The target was DNA topoisomerase IV from Apibacter, possibly a single domain of it.

Target sequence: MNKTIFFLFFICSCILHAQNKNLTCLDFTKGEFKSINDDNATLSSIIIRNGQKQLEITNQEYTYKKIHWLNDCDYSLFFSKKDSKKDPFKKYINHNGGIIVKMVKIENDVLYYKTSYFDGKKEVTSSGRLIKISNNSSFN

Starting nanobody, numbered sequentially along the chain: EVKLVESGGGLVQPGGSLRLSCAASGSTRPLLLMGWYRQTPGKQRDLVADITSRGTTDYGDSVKGRFTISRDNTKNTVYLQMNSLKPEDTAVYYCYGYLGAGKDYWGQGTQVTVSS

Modelled complex:
């Protein structure tokens, strides 16, 4: 009796711990996210994605980017025409493949990524993470 | 209209502790993200810590291991436990809240001073 009750309780405990959801790359294609730069924790943004575009909100400044998916997990980000029109650096990045973002791993609701772009002299790399905060993909 | 009200700031000696609280009113649901930023004169606001409604936390590098963020979704309130305080932690601490759909809110700030 006691061994059977303990065994069932132990199985239930393991099942409850195993229910901790690991998201997949598809869960990060749409929704609302917090983005954190590993090299500078003060670079934190709200990201809203609808699959083809993302809105970035940093210190109440709004930036729109286009998303070009390379596969289920990896993508390139391109500055909008409005944001790049008077910015030669952003134009250069757009004309050279944008900002490439590659997934490193997903742990629970956090996707870790690395970014790269060519600045005209060298490949510039960085890393960060996205924390999923909602499934809402609408932005106005 | 969401409003964020901070409390718990003050003067403390180096090595001491403080606990900040921020209550959100005007929302029928938990904010998707709540947290704390800090600012010293002449500098930008820096992320201290934040926490999602699901409980996922993030910390600024200079406070990791010393500060702990938590929240009570039923009260729409976020807490910051600040231990092992240093003079460089002196700043105005602002509560931040994200309701969703691009709507974010800031508190008016509470002063934390770490000094002998």
């Amino acid at each position: 009796m006691n061994k059977t009750i303990f065994f069932l309780f132990f199985i239930c405990s393991c099942i409850l711990h195993a229910q901790n959801k690991n998201l997949t790359c598809l869960d990060f294609t749409k929704g609302e996210f917090k983005s954190i730069n590993d090299d500078n924790a003060t670079l934190s943004s709200i990201i809203i994605r609808n699959g083809q575009k993302q809105l970035e909100i940093t210190n109440q400044e709004y930036t729109y980017k286009k998303i070009h998916w390379l596969n289920d997990c990896d993508y390139s980000l391109f500055f909008s025409k409005k944001d790049s029109k008077k910015d030669p650096f952003k134009k250069y990045i757009n004309h050279n493949g944008g900002i490439i973002v590659k997934m490193v791993k997903i742990e629970n609701d956090v996707l870790y990524y690395k970014t790269s772009y060519f600045d005209g002299k060298k490949e510039v790399t960085s890393s960060g993470r996205l924390i999923k905060i909602s499934n809402n993909s609408s932005f106005n | 209209e969401v409003k964020l009200v901070e409390s718990g700031g003050g003067l403390v000696q180096p090595g001491g502790s403080l606990r900040l609280s921020c209550a959100a009113s005007g929302s029928t649901r938990p904010l998707l993200l709540m947290g704390w930023y800090r600012q010293t004169p002449g500098k930008q606001r820096d992320l201290v810590a934040d926490i999602t409604s699901r409980g996922t936390t993030d910390y600024g590098d200079s406070v990791k291991g010393r500060f702990t963020i938590s929240r009570d979704n039923t009260k729409n309130t976020v807490y910051l436990q600040m231990n092992s305080l240093k003079p460089e932690d002196t700043a105005v601490y602002y509560c931040y809240g994200y309701l969703g759909a691009g709507k974010d809110y800031w508190g008016q700030g509470t002063q934390v001073t770490v000094s002998s």

All structures and all shifts in binding described here came from calculation, and none was checked by experiment.

The first mutant swapped D to I at position 104, in CDR3, and left predicted binding essentially unchanged. The aspartate had only grazed the target's I57 and Q60, whereas isoleucine packed against I57. Elsewhere, binder L32 gained contact with target I133, but binder L33 lost target K34 and binder T52 lost target I133. These gains and losses may have cancelled out, and the starting design remained the running best.

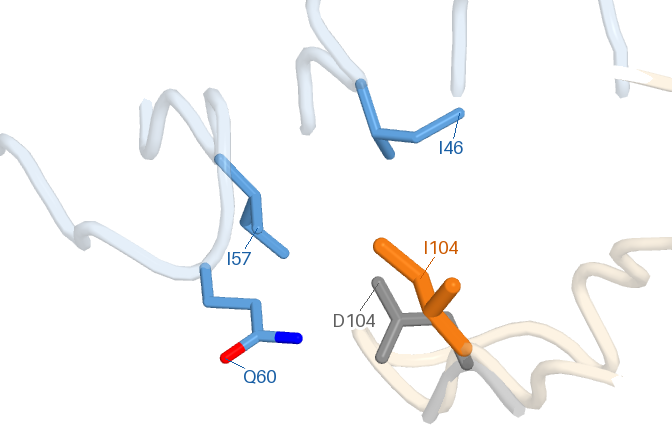
D to I at position 104 beside target I46, I57 and Q60, with the old side chain in gray, the new one in orange and the target's residues in blue. Each close-up shows one of several predicted models, with close polar atoms joined by dashes; the description keeps to bonds found in a majority of the models.

Swapping Y to G at position 98, also in CDR3, gave a far poorer predicted binder. The tyrosine had hydrogen-bonded to target E32 and packed against E32, I46 and I133, pairing a polar tip with a ring suited to hydrophobic neighbors. Glycine offered neither feature, and the mutant could not be placed on the target with confidence.

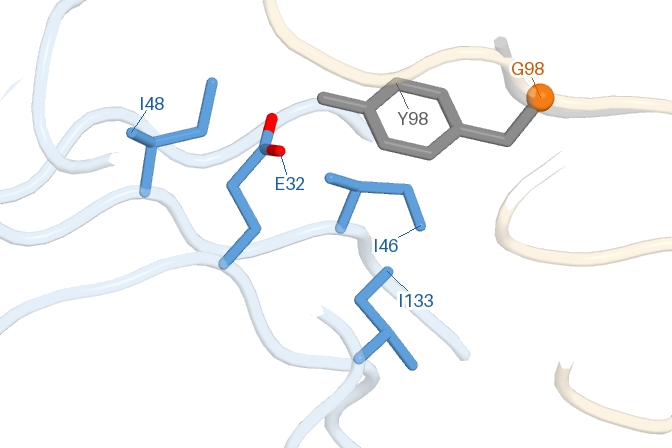
Y to G at position 98, laid onto the earlier design's pose, with target E32, I46, I48 and I133.

A swap of G to W at position 102 in CDR3 was disfavored by the calculation. Glycine had made a backbone hydrogen bond to target Y62. Tryptophan packed against target I48, L55, I57 and Y62, but that bond disappeared, as did the contact between the binder's framework D46 and target T42. The added hydrophobic packing apparently did not make up for disturbing the loop's fit.

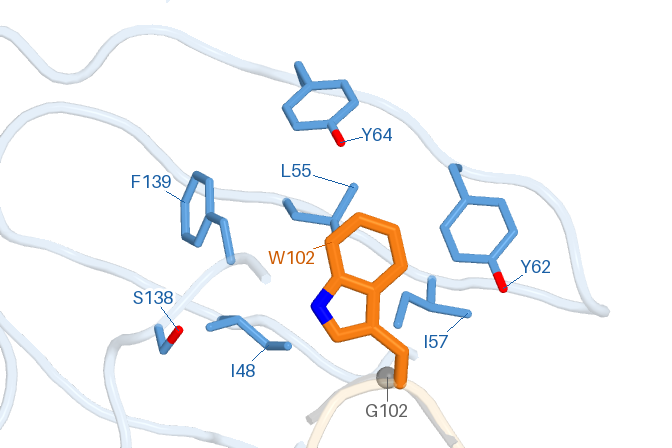
G to W at position 102, with target I48, L55, I57, Y62, Y64, S138 and F139.

The mutant with Y to V at position 98 was predicted to bind much more weakly, and its binding mode was uncertain. Valine is hydrophobic, like target I46 and I133, but it was probably too short to replace the ring, and its side chain could not hydrogen-bond to target E32.

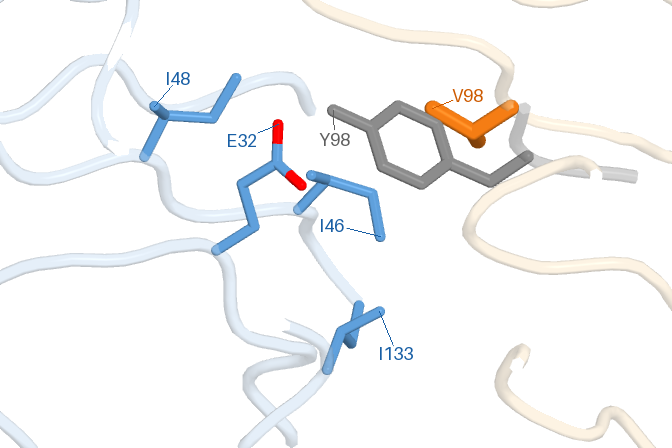
Y to V at position 98, with target E32, I46, I48 and I133.

Changing Y to T at position 98 was expected to reduce affinity sharply, again without a reliable model of the complex. Threonine retained a hydroxyl group, but held it close to the backbone, presumably too far from where tyrosine had met target E32.

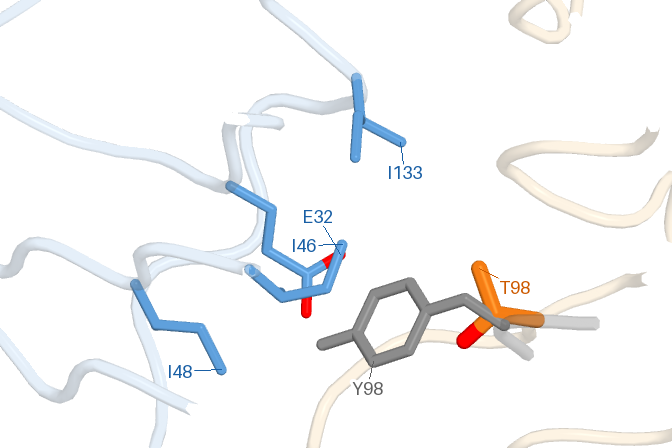
Y to T at position 98, near target E32, I46, I48 and I133.

The calculation strongly disfavored Y to I at position 98 and settled on no trustworthy pose. Isoleucine supplied more hydrophobic surface than valine, yet it had neither tyrosine's flat ring nor a donor for target E32. Hydrophobicity alone seemed insufficient here.

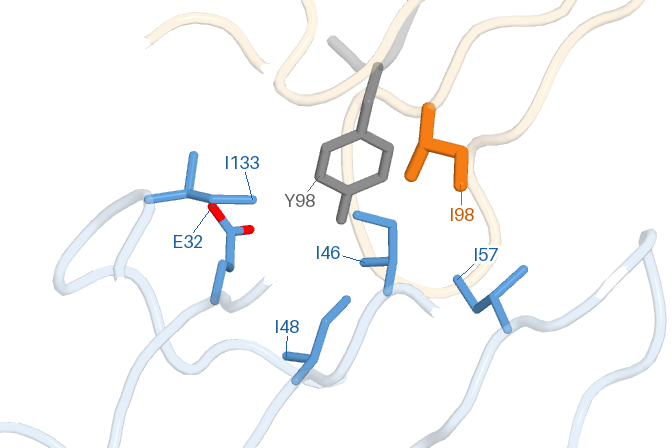
Y to I at position 98, among target E32, I46, I48, I57 and I133.

In CDR2, T to A at position 52 produced a much poorer predicted binder. Threonine had packed against target I133, and the alanine mutant had no dependable docked structure. The smaller side chain may have left a gap or given the loop less support, although this modest contact did not by itself explain so large a loss.

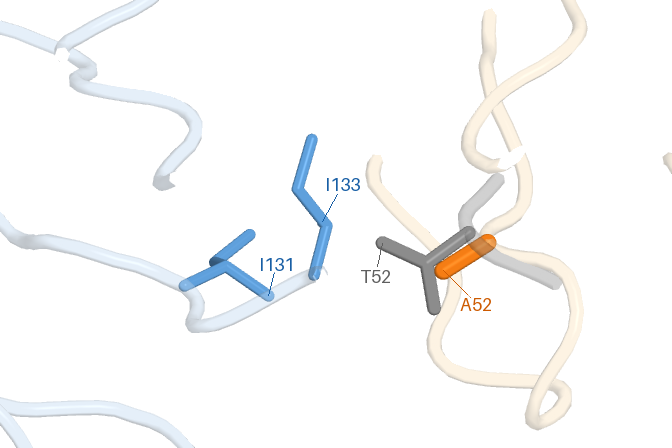
T to A at position 52, with target I131 and I133.

With G to N at position 102, the nanobody was predicted to bind more weakly. Asparagine rested against target I57 and Y62, and binder L32 picked up target I133, but the backbone hydrogen bond to Y62 was gone. As with tryptophan, adding a side chain may have kept the loop from lying as it had with glycine.

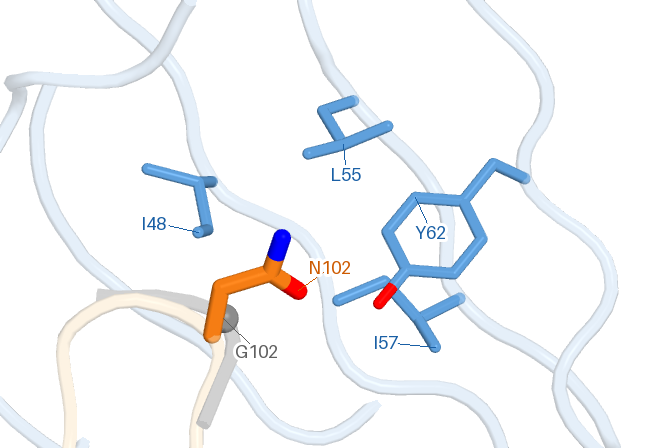
G to N at position 102, with target I48, L55, I57 and Y62.

The swap of D to Q at position 104 was expected to enhance affinity. Where aspartate had brushed target I57 and Q60, glutamine brushed I46 and I57, and binder L32 lost its packing against target S134. These contacts did not account for the gain. A neutral amide may have been easier than a carboxylate to place near the target's isoleucines, but removing the charge could not be the whole story, since isoleucine at position 104 had brought no benefit. This mutant became the running best, and Q104 was carried forward.

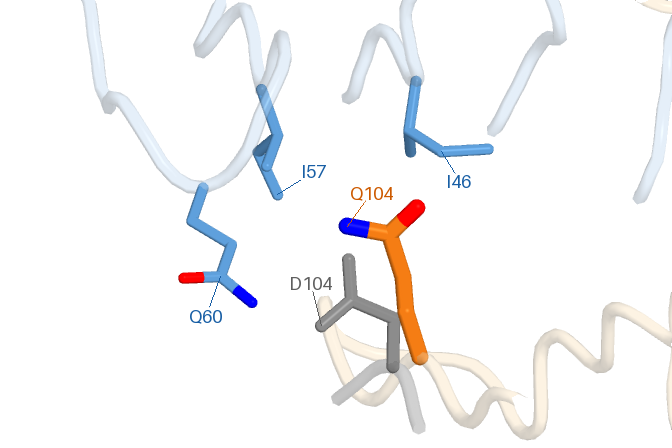
D to Q at position 104, near target I46, I57 and Q60.

On that background, Y to F at position 98 was predicted to bind far more weakly, with no credible placement on the target. Phenylalanine kept the ring that had packed against target E32, I46 and I133 and lacked only the hydroxyl. This pointed to the hydrogen bond with E32 as a key part of tyrosine's contribution.

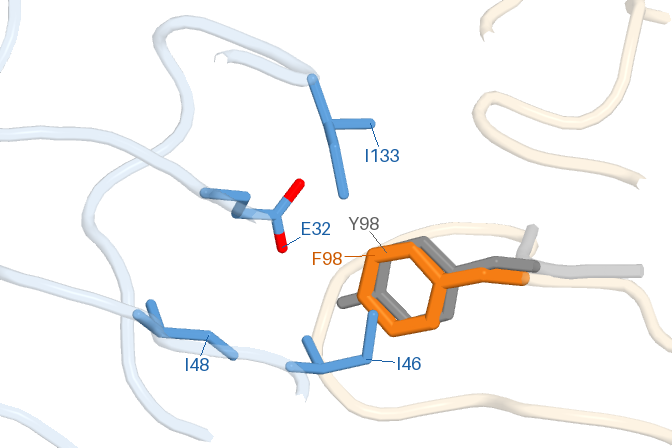
Y to F at position 98, with target E32, I46, I48 and I133.

The G to D mutant at position 102 was a poorer predicted binder than the running best. In that design, glycine had only lightly touched target E32, I48, I57 and Y62. Aspartate packed against Y62, while binder L32 regained target S134 and binder D58 lost target I131. A negative charge may have been unwelcome near E32 and the isoleucines, but the simpler inference, covering tryptophan and asparagine too, was that this position suited a residue without a side chain.

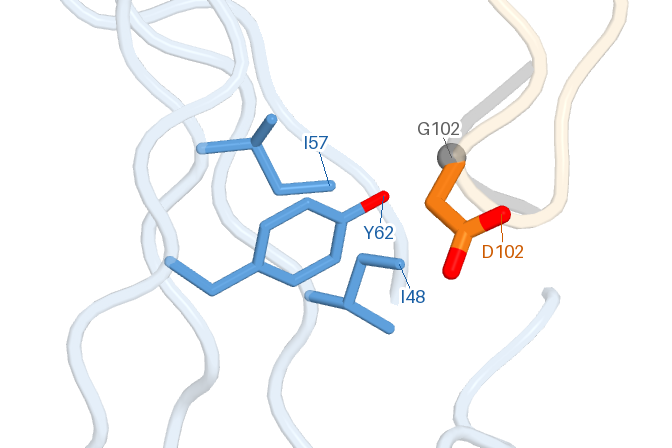
G to D at position 102, beside target I48, I57 and Y62.

Swapping T to Y at position 56 in CDR2 was favored by the calculation. Threonine had hydrogen-bonded to target D109 and packed against D109 and I131. Tyrosine instead lay against target V110 and I131 and hydrogen-bonded to target R129, so its ring plausibly covered the hydrophobic patch better while still finding a polar partner. Binder L32 regained target S134, although binder Y37 lost a hydrogen bond to target S44 and binder D58 lost contact with target I131. Y56 joined Q104 in the running best.

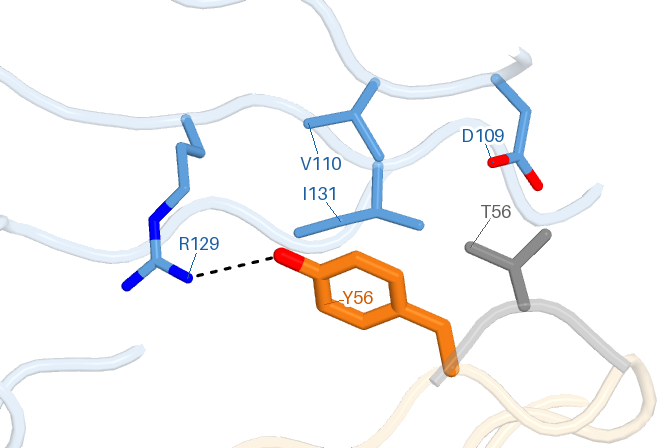
T to Y at position 56, with target D109, V110, R129 and I131.

In CDR1, L to M at position 32 was expected to reduce affinity greatly. Leucine had packed against target I133 and S134, whereas methionine kept only S134. Binder Y37 recovered its hydrogen bond to target S44, but binder Y56 lost its bond to target R129. Branched leucine may have seated the interface better than flexible methionine, though these shifts only partly explained the size of the drop.

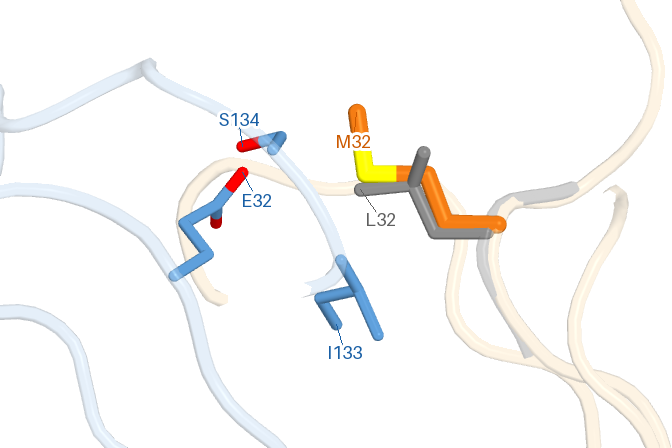
L to M at position 32, with target E32, I133 and S134.

The mutant carrying Y to R at position 98 was strongly disfavored by the calculation, and its position on the target was unresolved. In principle, arginine could have formed a salt bridge with target E32. However, its flexible, charged side chain was probably a poor substitute for a ring lying against target I46 and I133.

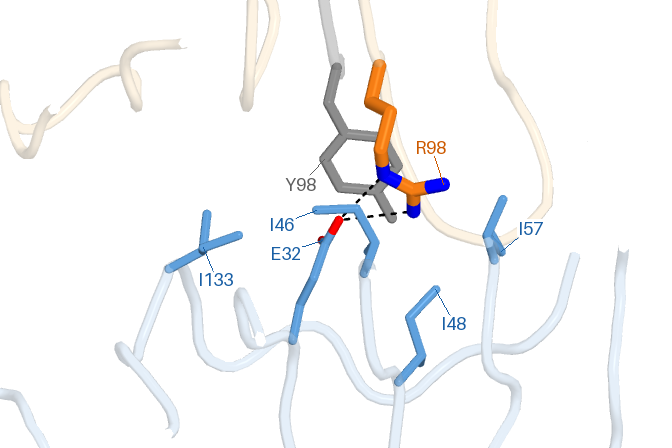
Y to R at position 98, among target E32, I46, I48, I57 and I133.

A swap of D to Q at position 58 in CDR2 gave a better predicted binder. Aspartate had formed salt bridges with target K34 and R129 and packed against target I36. Glutamine gave up the salt bridges but hydrogen-bonded to K34, packed against K34 and I36, and reached the backbone of target L43 with another hydrogen bond. Binder D50 also gained a hydrogen bond to target S44. The longer amide, which can both donate and accept hydrogen bonds, apparently fitted this mixed surface better, while D50 still supplied a countercharge for K34. Q58 was kept in the running best.

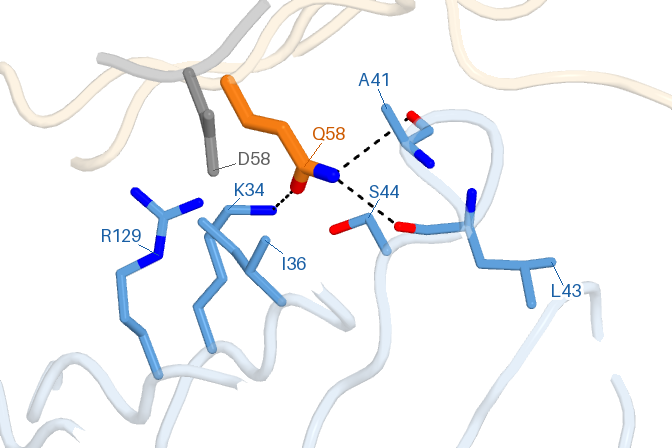
D to Q at position 58, with target K34, I36, A41, L43, S44 and R129.

The best design overall combined D to Q at position 104, T to Y at position 56 and D to Q at position 58. It was predicted to bind much more tightly than the starting nanobody, and its interface was modelled with confidence.

Final sequence: EVKLVESGGGLVQPGGSLRLSCAASGSTRPLLLMGWYRQTPGKQRDLVADITSRGYTQYGDSVKGRFTISRDNTKNTVYLQMNSLKPEDTAVYYCYGYLGAGKQYWGQGTQVTVSS

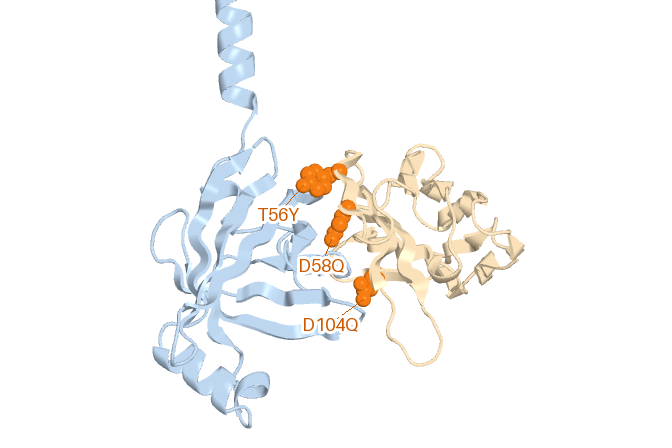
The whole final complex, with the target in pale blue, the binder in pale orange and the side chains that differ from the start as orange spheres.

Against this target, the predictions favored a binder that covered hydrophobic strand residues while hydrogen-bonding to their charged neighbors. In CDR3, they called for tyrosine at position 98, with its ring against target I46 and I133 and its hydroxyl available to target E32. They also favored glycine at 102 and glutamine at the lightly contacting position 104. In the final model, the backbones of binder A101 and G102 bonded to target E32 and Y62, respectively.

Elsewhere, the calculation preferred binder L32 and T52 against target I133, an aromatic residue with a polar tip at 56 for target V110, I131 and R129, and a long neutral amide at 58 for target K34, I36 and the L43 backbone. Further modelled support, not tested by swaps, came from binder L33 and D50 at target K34, binder R54 in a salt bridge with target D109, and binder framework residues D46 and L47 at target T42. The predictions argued against replacing the binder's Y98 even with phenylalanine, adding a side chain at 102, shrinking T52 to alanine or exchanging L32 for methionine.